# Designing a nanobody against a Pseudoalteromonas antitoxin

The target is an antitoxin Xre/MbcA/ParS toxin-binding domain-containing protein from Pseudoalteromonas. Its site combines a helical surface with loops from both ends of the chain.

Target sequence: MDKHTNNILQQDPRKAARIALKVFLNIMDAWGVNLEQRQVFLSSPDRNEFEQWQQGNVESMNRDVIIRISYIIGIYKGLGLIFNDRSMADEWVNKPNKEFNDQSALEFMLGGDIEQLKQVREFVDGPFNFS

The binder is a 124-residue nanobody, which starts as: QVQLQESGGGLVQAGGSLRLSCTVSGRTFRFSALGWFRQAAGKGREFVAAMSLSDGDTYHTDSVKGRFTISKDSAKNTMYLQMNSLKPEDTAVYYCAHWLFDLFIGEDEFYQNWGQGTQVTVSS

In silico complex, binder last:
């Protein structure tokens, strides 16, 4: 997809929400995250609505859900920069880590607080700055 | 938290130029964006331009494309908006803002951190 077409897609929030959701769901599959755990990541109170999202039926997402998805996608992308092997990048979230009180990053993020997602993203990004 | 401070606004005649600066402090994310928005009196905030922090790609709304250029100076933690060929309809308060993602880059409701704004007034 060229940059002009990508700019158009980024300016259409309904398409952007569908793309973000699709990427999130693919990451959930790659990390082995089950349906109940996915609801925890998104803080979704309605199982019927979440089932519609699983089928690709989404018209809009509230800001909190988009932020949560953005953290997950950022972690996934950041791991891809750290590891040359995609399977190792995808498996990292299940390995115990001292930074997360000897929990895996996945276990830590399943605490359900948006700040836990942010902390994992900050850890994976490292000391990134403007450069 | 990311903190943002704009500078460089002012009064300029049509056809003139201004360069806005946005000094960024605090932590940004690799796959995030910095954007410029503007709000004319009595109107809603509108997207002007943005830069992805992961690859430096830039995005502009159609009405400023070719006239406005967004850039950065990483050593100074500063983003710039160079505004050339200014028109009276460019008159607005200009804001810089940070968004933790590189989608939804033109949607002001998603930007989390905002500067205080700097007034740009273009006289005819």
């Amino acid at each position: 997809m060229d940059k002009h077409t990508n700019n158009i897609l980024q300016q259409d929030p309904r398409k952007a929400a569908r793309i973000a959701l699709k990427v999130f769901l693919n990451i959930m599959d790659a990390w082995g995250v089950n349906l109940e755990q996915r609801q925890v990541f998104l803080s979704s109170p309605d199982r019927n609505e979440f089932e519609q999202w699983q089928q690709g039926n989404v018209e809009s997402m509230n800001r909190d859900v988009i932020i949560r998805i953005s953290y997950i996608i950022g972690i996934y992308k950041g791991l891809g920069l750290i590891f040359n092997d995609r399977s190792m990048a995808d498996e990292w979230v299940n390995k115990p880590n001292k930074e997360f009180n000897d929990q895996s990053a996945l276990e830590f993020m399943l605490g359900g607080d948006i700040e836990q997602l942010k902390q994992v993203r900050e850890f994976v990004d490292g000391p990134f700055n403007f450069s | 938290q990311v903190q943002l401070q704009e500078s460089g606004g002012g009064l300029v005649q049509a056809g003139g130029s201004l360069r806005l600066s946005c000094t960024v402090s605090g932590r940004t994310f690799r796959f995030s964006a910095l954007g410029w928005f503007r709000q004319a009196a009595g109107k809603g905030r509108e997207f002007v331009a943005a830069m992805s922090l992961s690859d430096g790609d830039t995005y502009h709304t159609d009405s400023v494309k070719g006239r406005f250029t967004i850039s950065k100076d990483s050593a100074k933690n500063t983003m710039y908006l160079q505004m050339n060929s200014l028109k009276p309809e460019d008159t607005a308060v200009y804001y810089c803002a940070h968004w933790l993602f590189d989608l939804f880059i033109g949607e002001d409701e998603f930007y989390q951190n905002w500067g205080q704004g700097t007034q740009v007034t273009v006289s005819s």

Numbering is sequential along each chain and follows no antibody scheme. All structures and effects on binding are computed, not measured. Each mutant is made from, and compared with, the best binder so far, called the incumbent.

## The helical face and C-terminal loop

Problem. In the binder's CDR3, L100 rests against target Y71, and its backbone hydrogen-bonds to target R121. What does L100->Y do?

Solution. It is predicted to impair binding. No reliable pose emerges, so crowding by the larger ring is only a guess.

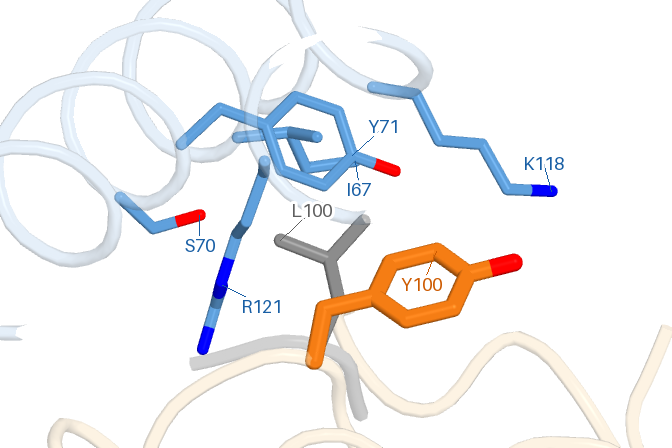
L100->Y, with the old side chain in gray, the new in orange, and target residues including Y71 and R121 in blue. These views use one predicted model apiece and draw its polar contacts as dashes; the description keeps to bonds found in a majority of the models.

Problem. T28, in CDR1, only grazes target F128 and N129. How does T28->D fare?

Solution. Predicted binding is much weaker, and the binder cannot be placed with confidence. A negative charge may be unwelcome near the target's acidic E122 and D125.

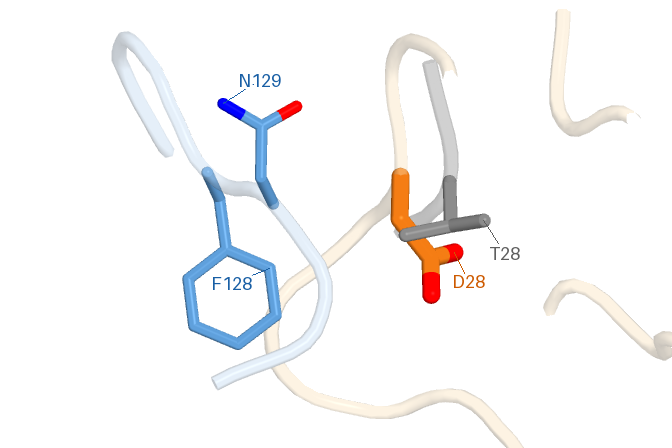
T28->D beside target F128 and N129.

Problem. Binder F29 lies against target Y71, R121 and E122, while E107 in CDR3 meets target P13. What follows from F29->K with E107->H?

Solution. The calculation strongly disfavors the pair and gives no dependable structure. Replacing a packed ring with a charged chain is plausibly costly, but this mutant isolates neither mutation.

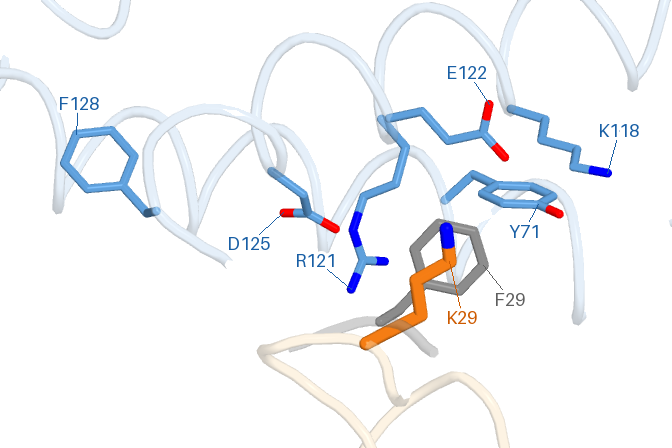
F29->K among target Y71, R121 and E122.

Problem. Binder R30 touches target F128 and hydrogen-bonds through its backbone to target D125. What is the effect of R30->H?

Solution. Predicted binding is reduced. Histidine keeps these contacts and adds target L81, but binder F104 loses target P13, A17 and I66. The cost may therefore arise in CDR3, away from the mutation.

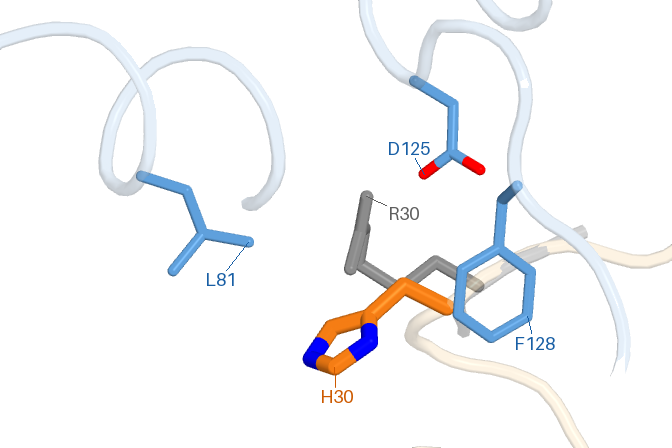
R30->H with target L81, D125 and F128.

Problem. F29->S alone changes the ring that meets target Y71, R121 and E122. What happens?

Solution. The mutation is predicted to impair binding severely. There is no trustworthy pose to inspect, but small, polar serine probably cannot replace the ring's nonpolar packing.

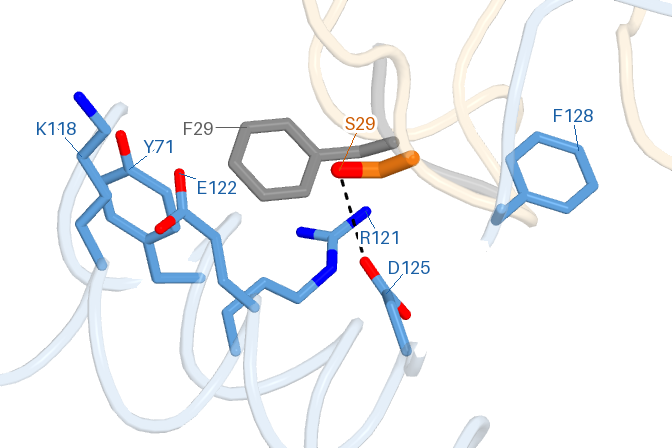
F29->S near target Y71, R121 and E122.

Problem. What does T28->I do at the position that brushes target F128 and N129?

Solution. Predicted binding is stronger, and this mutant becomes the incumbent. I28 only skims target D125 and F130, but binder F101 gains target I66, and the backbone of binder F110 hydrogen-bonds to target R63. Isoleucine, branched like threonine and uncharged unlike aspartate, may help indirectly by shaping the loop.

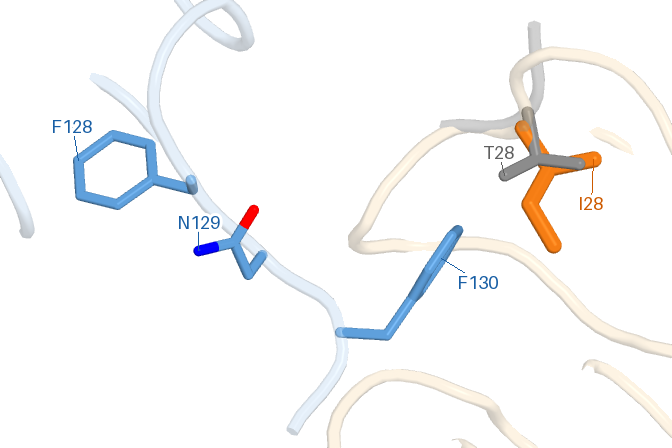
T28->I beside target F128, N129 and F130.

## CDR3 along the N-terminal segment and helices

Problem. In the incumbent, I105 has no lasting target contact and E107 touches target P13. How do I105->L and E107->L fare together?

Solution. The calculation favors the pair, and both are carried forward. The pose shifts: L105 packs against target I8 with a backbone-to-backbone hydrogen bond, and L107 lies along target Q10 through P13. Binder R27 also gains a salt bridge to target D125. A closer fit to the N-terminal segment is a likely reason, though neither leucine can be credited alone.

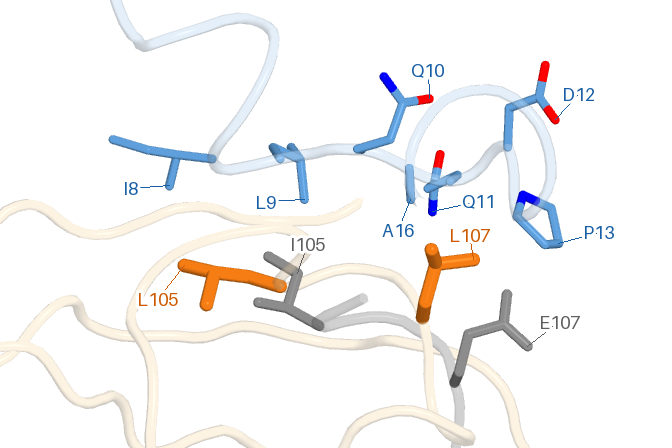
I105->L and E107->L along target I8 through P13.

Problem. The backbone of binder Y111 hydrogen-bonds to target R63. What comes of Y111->V?

Solution. Predicted binding is improved, so V111 joins the incumbent. The hydrogen bond persists. Binder R30 gains contacts with target R121 and D125, and binder L103 reaches target I19, while binder F31 and W99 give up contacts. The local bond does not explain the gain; the smaller side chain may let the loops settle differently.

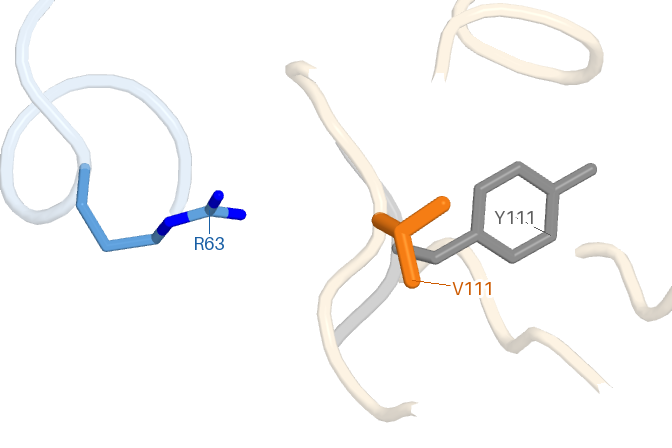
Y111->V next to target R63.

Problem. Binder L100 now sits against target I67, S70 and Y71, and binder L107 against target Q10, Q11 and P13. What do L100->P and L107->S do together?

Solution. Predicted binding is far weaker. P100 packs only against target S70, though it adds a backbone hydrogen bond to target R121, and S107 scarcely reaches the target. Lost nonpolar surface at either position, or proline's rigidity, could be responsible.

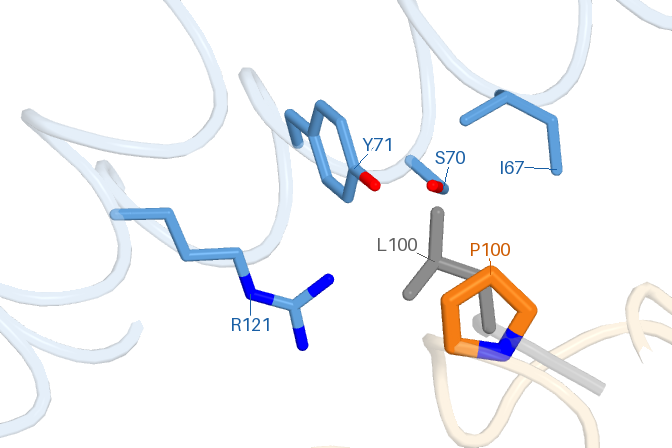
L100->P with target I67, S70, Y71 and R121.

## The contact patches of CDR1 and CDR3

Problem. Binder F31 covers target K77, G78 and L81, while binder L107 meets target Q10, Q11 and P13. What about F31->E with L107->Y?

Solution. This mutant is strongly disfavored by the calculation. E31 forms a salt bridge with target R121 but leaves G78 and L81, and Y107 spreads further and hydrogen-bonds to the backbone of target Q10. Binder R30 loses its backbone hydrogen bonds. The new polar contacts apparently cannot repay the disruption in CDR1, although either mutation may contribute.

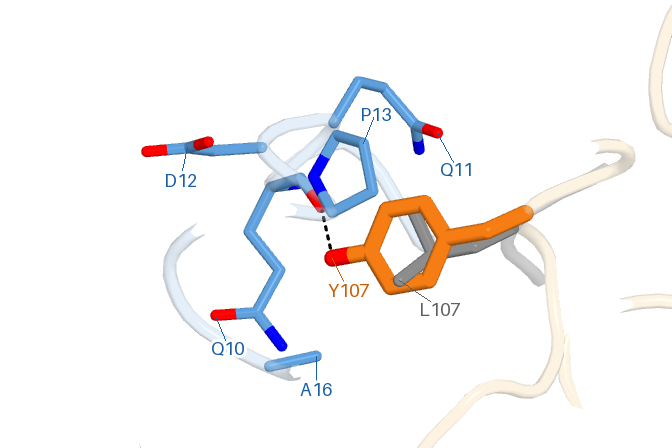
L107->Y along target Q10 through P13 and A16.

Problem. How does F31->L alone fare on the patch formed by target K77, G78 and L81?

Solution. It is predicted to impair binding. Leucine retains target K77 and L81 but misses G78. Glycine leaves a helix surface open, and a broad, flat ring probably covers it better.

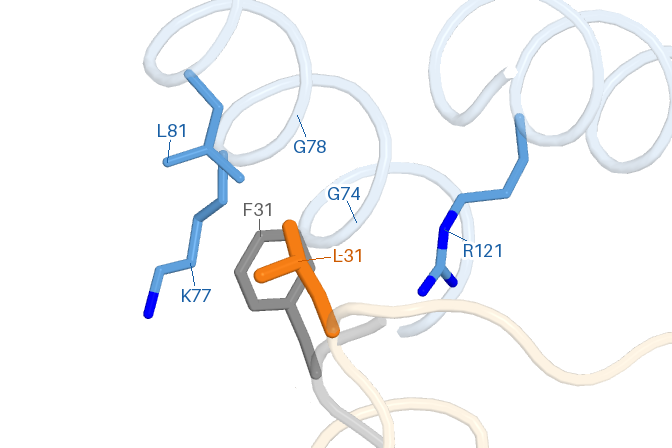
F31->L facing target K77, G78 and L81.

Problem. Binder L100 contacts target I67, S70 and Y71. What is the result of L100->F?

Solution. Predicted binding is weaker. The pose shifts, with the ring leaving target Y71 and reaching R63 and I66, while binder R30 loses contacts with target R121 and D125. Together with the tyrosine mutant, this suggests that rings fit here less well than leucine.

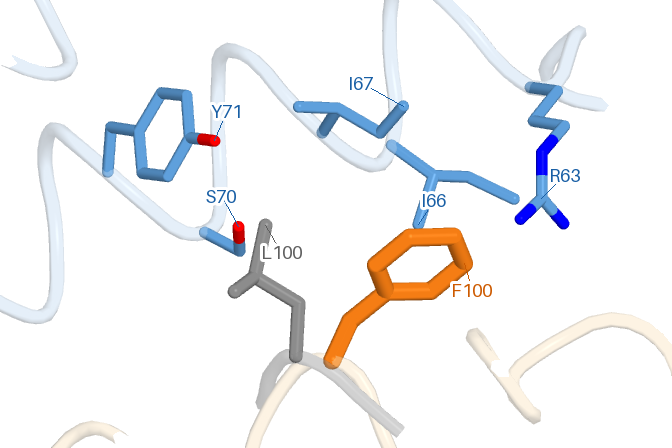
L100->F among target R63, I66, I67, S70 and Y71.

Problem. Binder L107 lies along target Q10, Q11 and P13. What does L107->R do?

Solution. Predicted binding is greatly reduced. Arginine holds only target P13, with no salt bridge to neighboring D12. A compact nonpolar side chain seems to suit this stretch better than a long, charged one.

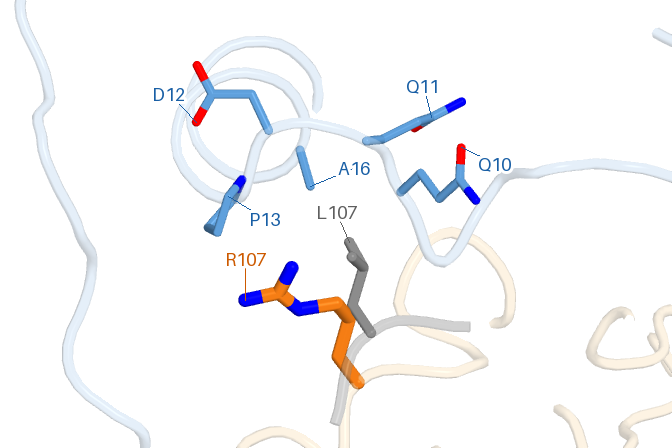
L107->R beside target Q10 through P13.

## CDR1, CDR2 and the end of CDR3

Problem. Binder F31 rests on target K77, G78 and L81, whereas G56 in CDR2 has no consistent partner. What follows from F31->G with G56->K?

Solution. The pair is predicted to impair binding sharply. G31 merely grazes target R121, and K56 hardly reaches target S131. Losing the ring is the likelier cause, given the leucine mutant at 31, but lysine's share is unknown.

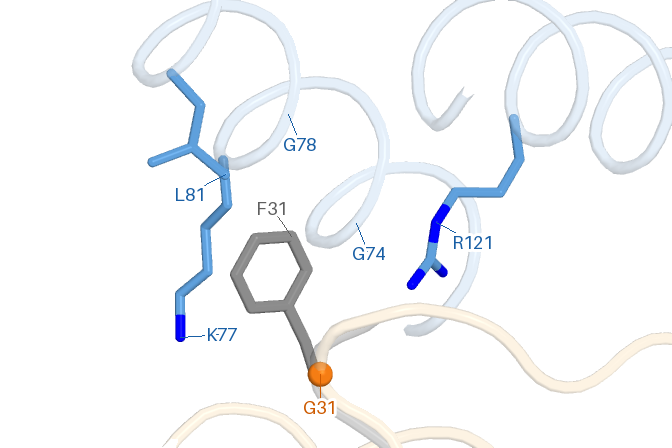
F31->G with target K77, G78, L81 and R121.

Problem. Binder F29 now touches target Y71, R121, E122 and D125. How does F29->L compare?

Solution. Predicted binding is essentially unchanged, and the incumbent keeps F29. Leucine loses target Y71 but holds the rest. Set beside the serine and lysine mutants, this suggests that nonpolar bulk matters here more than aromaticity.

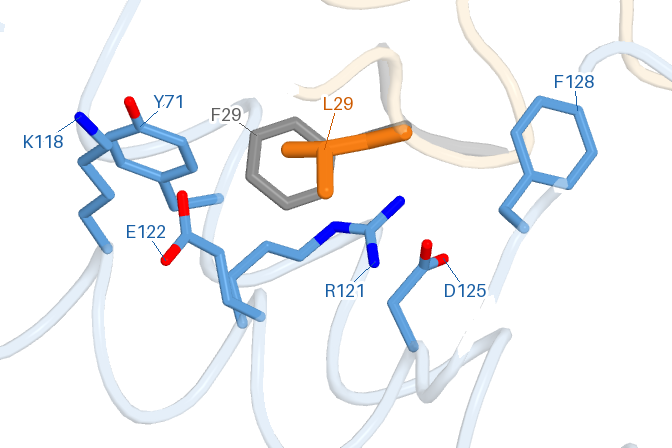
F29->L among target Y71, R121, E122 and D125.

Problem. Binder R30 has a salt bridge to target D125, backbone hydrogen bonds to target R121 and D125, and packing against target F128. Y59 in CDR2 meets target M1, N7 and L9. What do R30->M and Y59->L do?

Solution. The calculation disfavors them. M30 keeps the backbone bonds and adds target L81 but cannot form the salt bridge, while L59 moves to target N6 and Q10. Either the lost charge or the lost tyrosine packing could account for this.

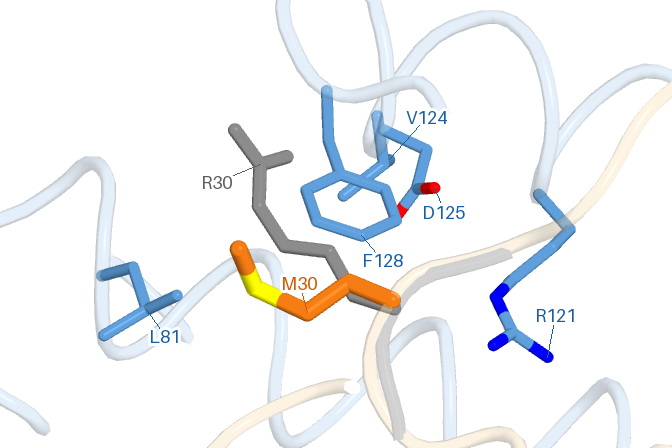
R30->M with target L81, R121, D125 and F128.

Problem. Binder F110 packs against target P13 and I66. What is the effect of F110->Y?

Solution. Predicted binding is about the same, so the incumbent stays. Tyrosine preserves the packing and adds a hydrogen bond to the backbone of target P13, which may only offset the cost of taking its hydroxyl out of water.

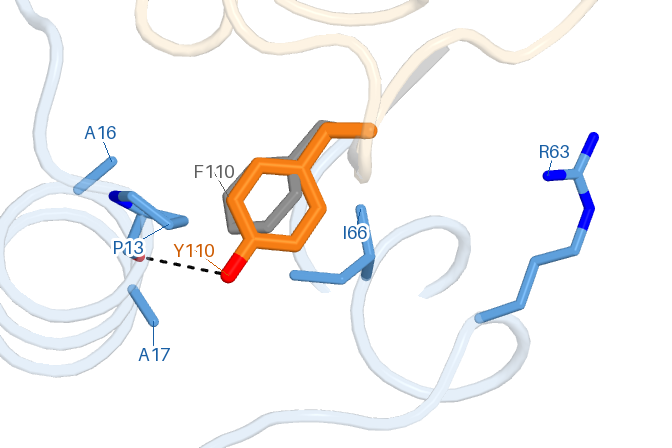
F110->Y near target P13 and I66.

## The whole interface

The best design carries T28->I, I105->L, E107->L and Y111->V. Its predicted binding is far stronger than that of the starting nanobody, and its interface is modelled with confidence.

Final sequence: QVQLQESGGGLVQAGGSLRLSCTVSGRIFRFSALGWFRQAAGKGREFVAAMSLSDGDTYHTDSVKGRFTISKDSAKNTMYLQMNSLKPEDTAVYYCAHWLFDLFLGLDEFVQNWGQGTQVTVSS

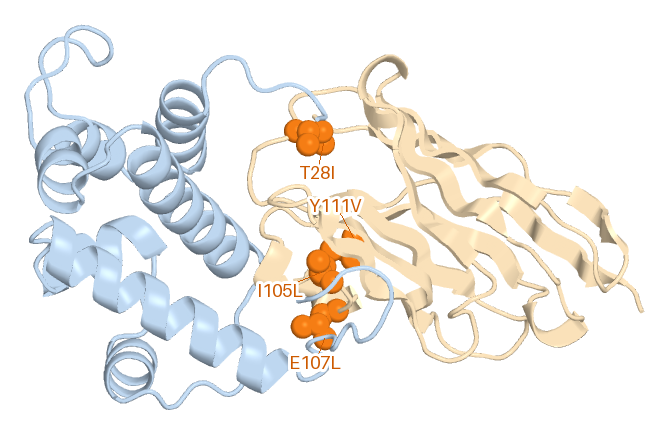
The final complex, with the target in pale blue, the binder in pale orange, and side chains that differ from the start as orange spheres.

In CDR1, the predictions favor a large nonpolar residue at 29, either phenylalanine or leucine, against target R121 and E122. They prefer arginine at 30 beside target D125, and phenylalanine at 31 over target K77, G78 and L81. Position 28 makes little contact, yet isoleucine is favored there and aspartate strongly disfavored.

In CDR3, they favor leucine at 100 against target I67, S70 and Y71, the leucine pair at 105 and 107 along the target's N-terminal segment, and valine at 111. Either phenylalanine or tyrosine serves at 110.

The calculations argue against rings at 100, arginine at 107, and small or charged residues at 29 and 31, though some of that evidence comes from paired mutations. On this target, preserving well-fitted nonpolar packing is generally predicted to matter more than adding a hydrogen bond or salt bridge.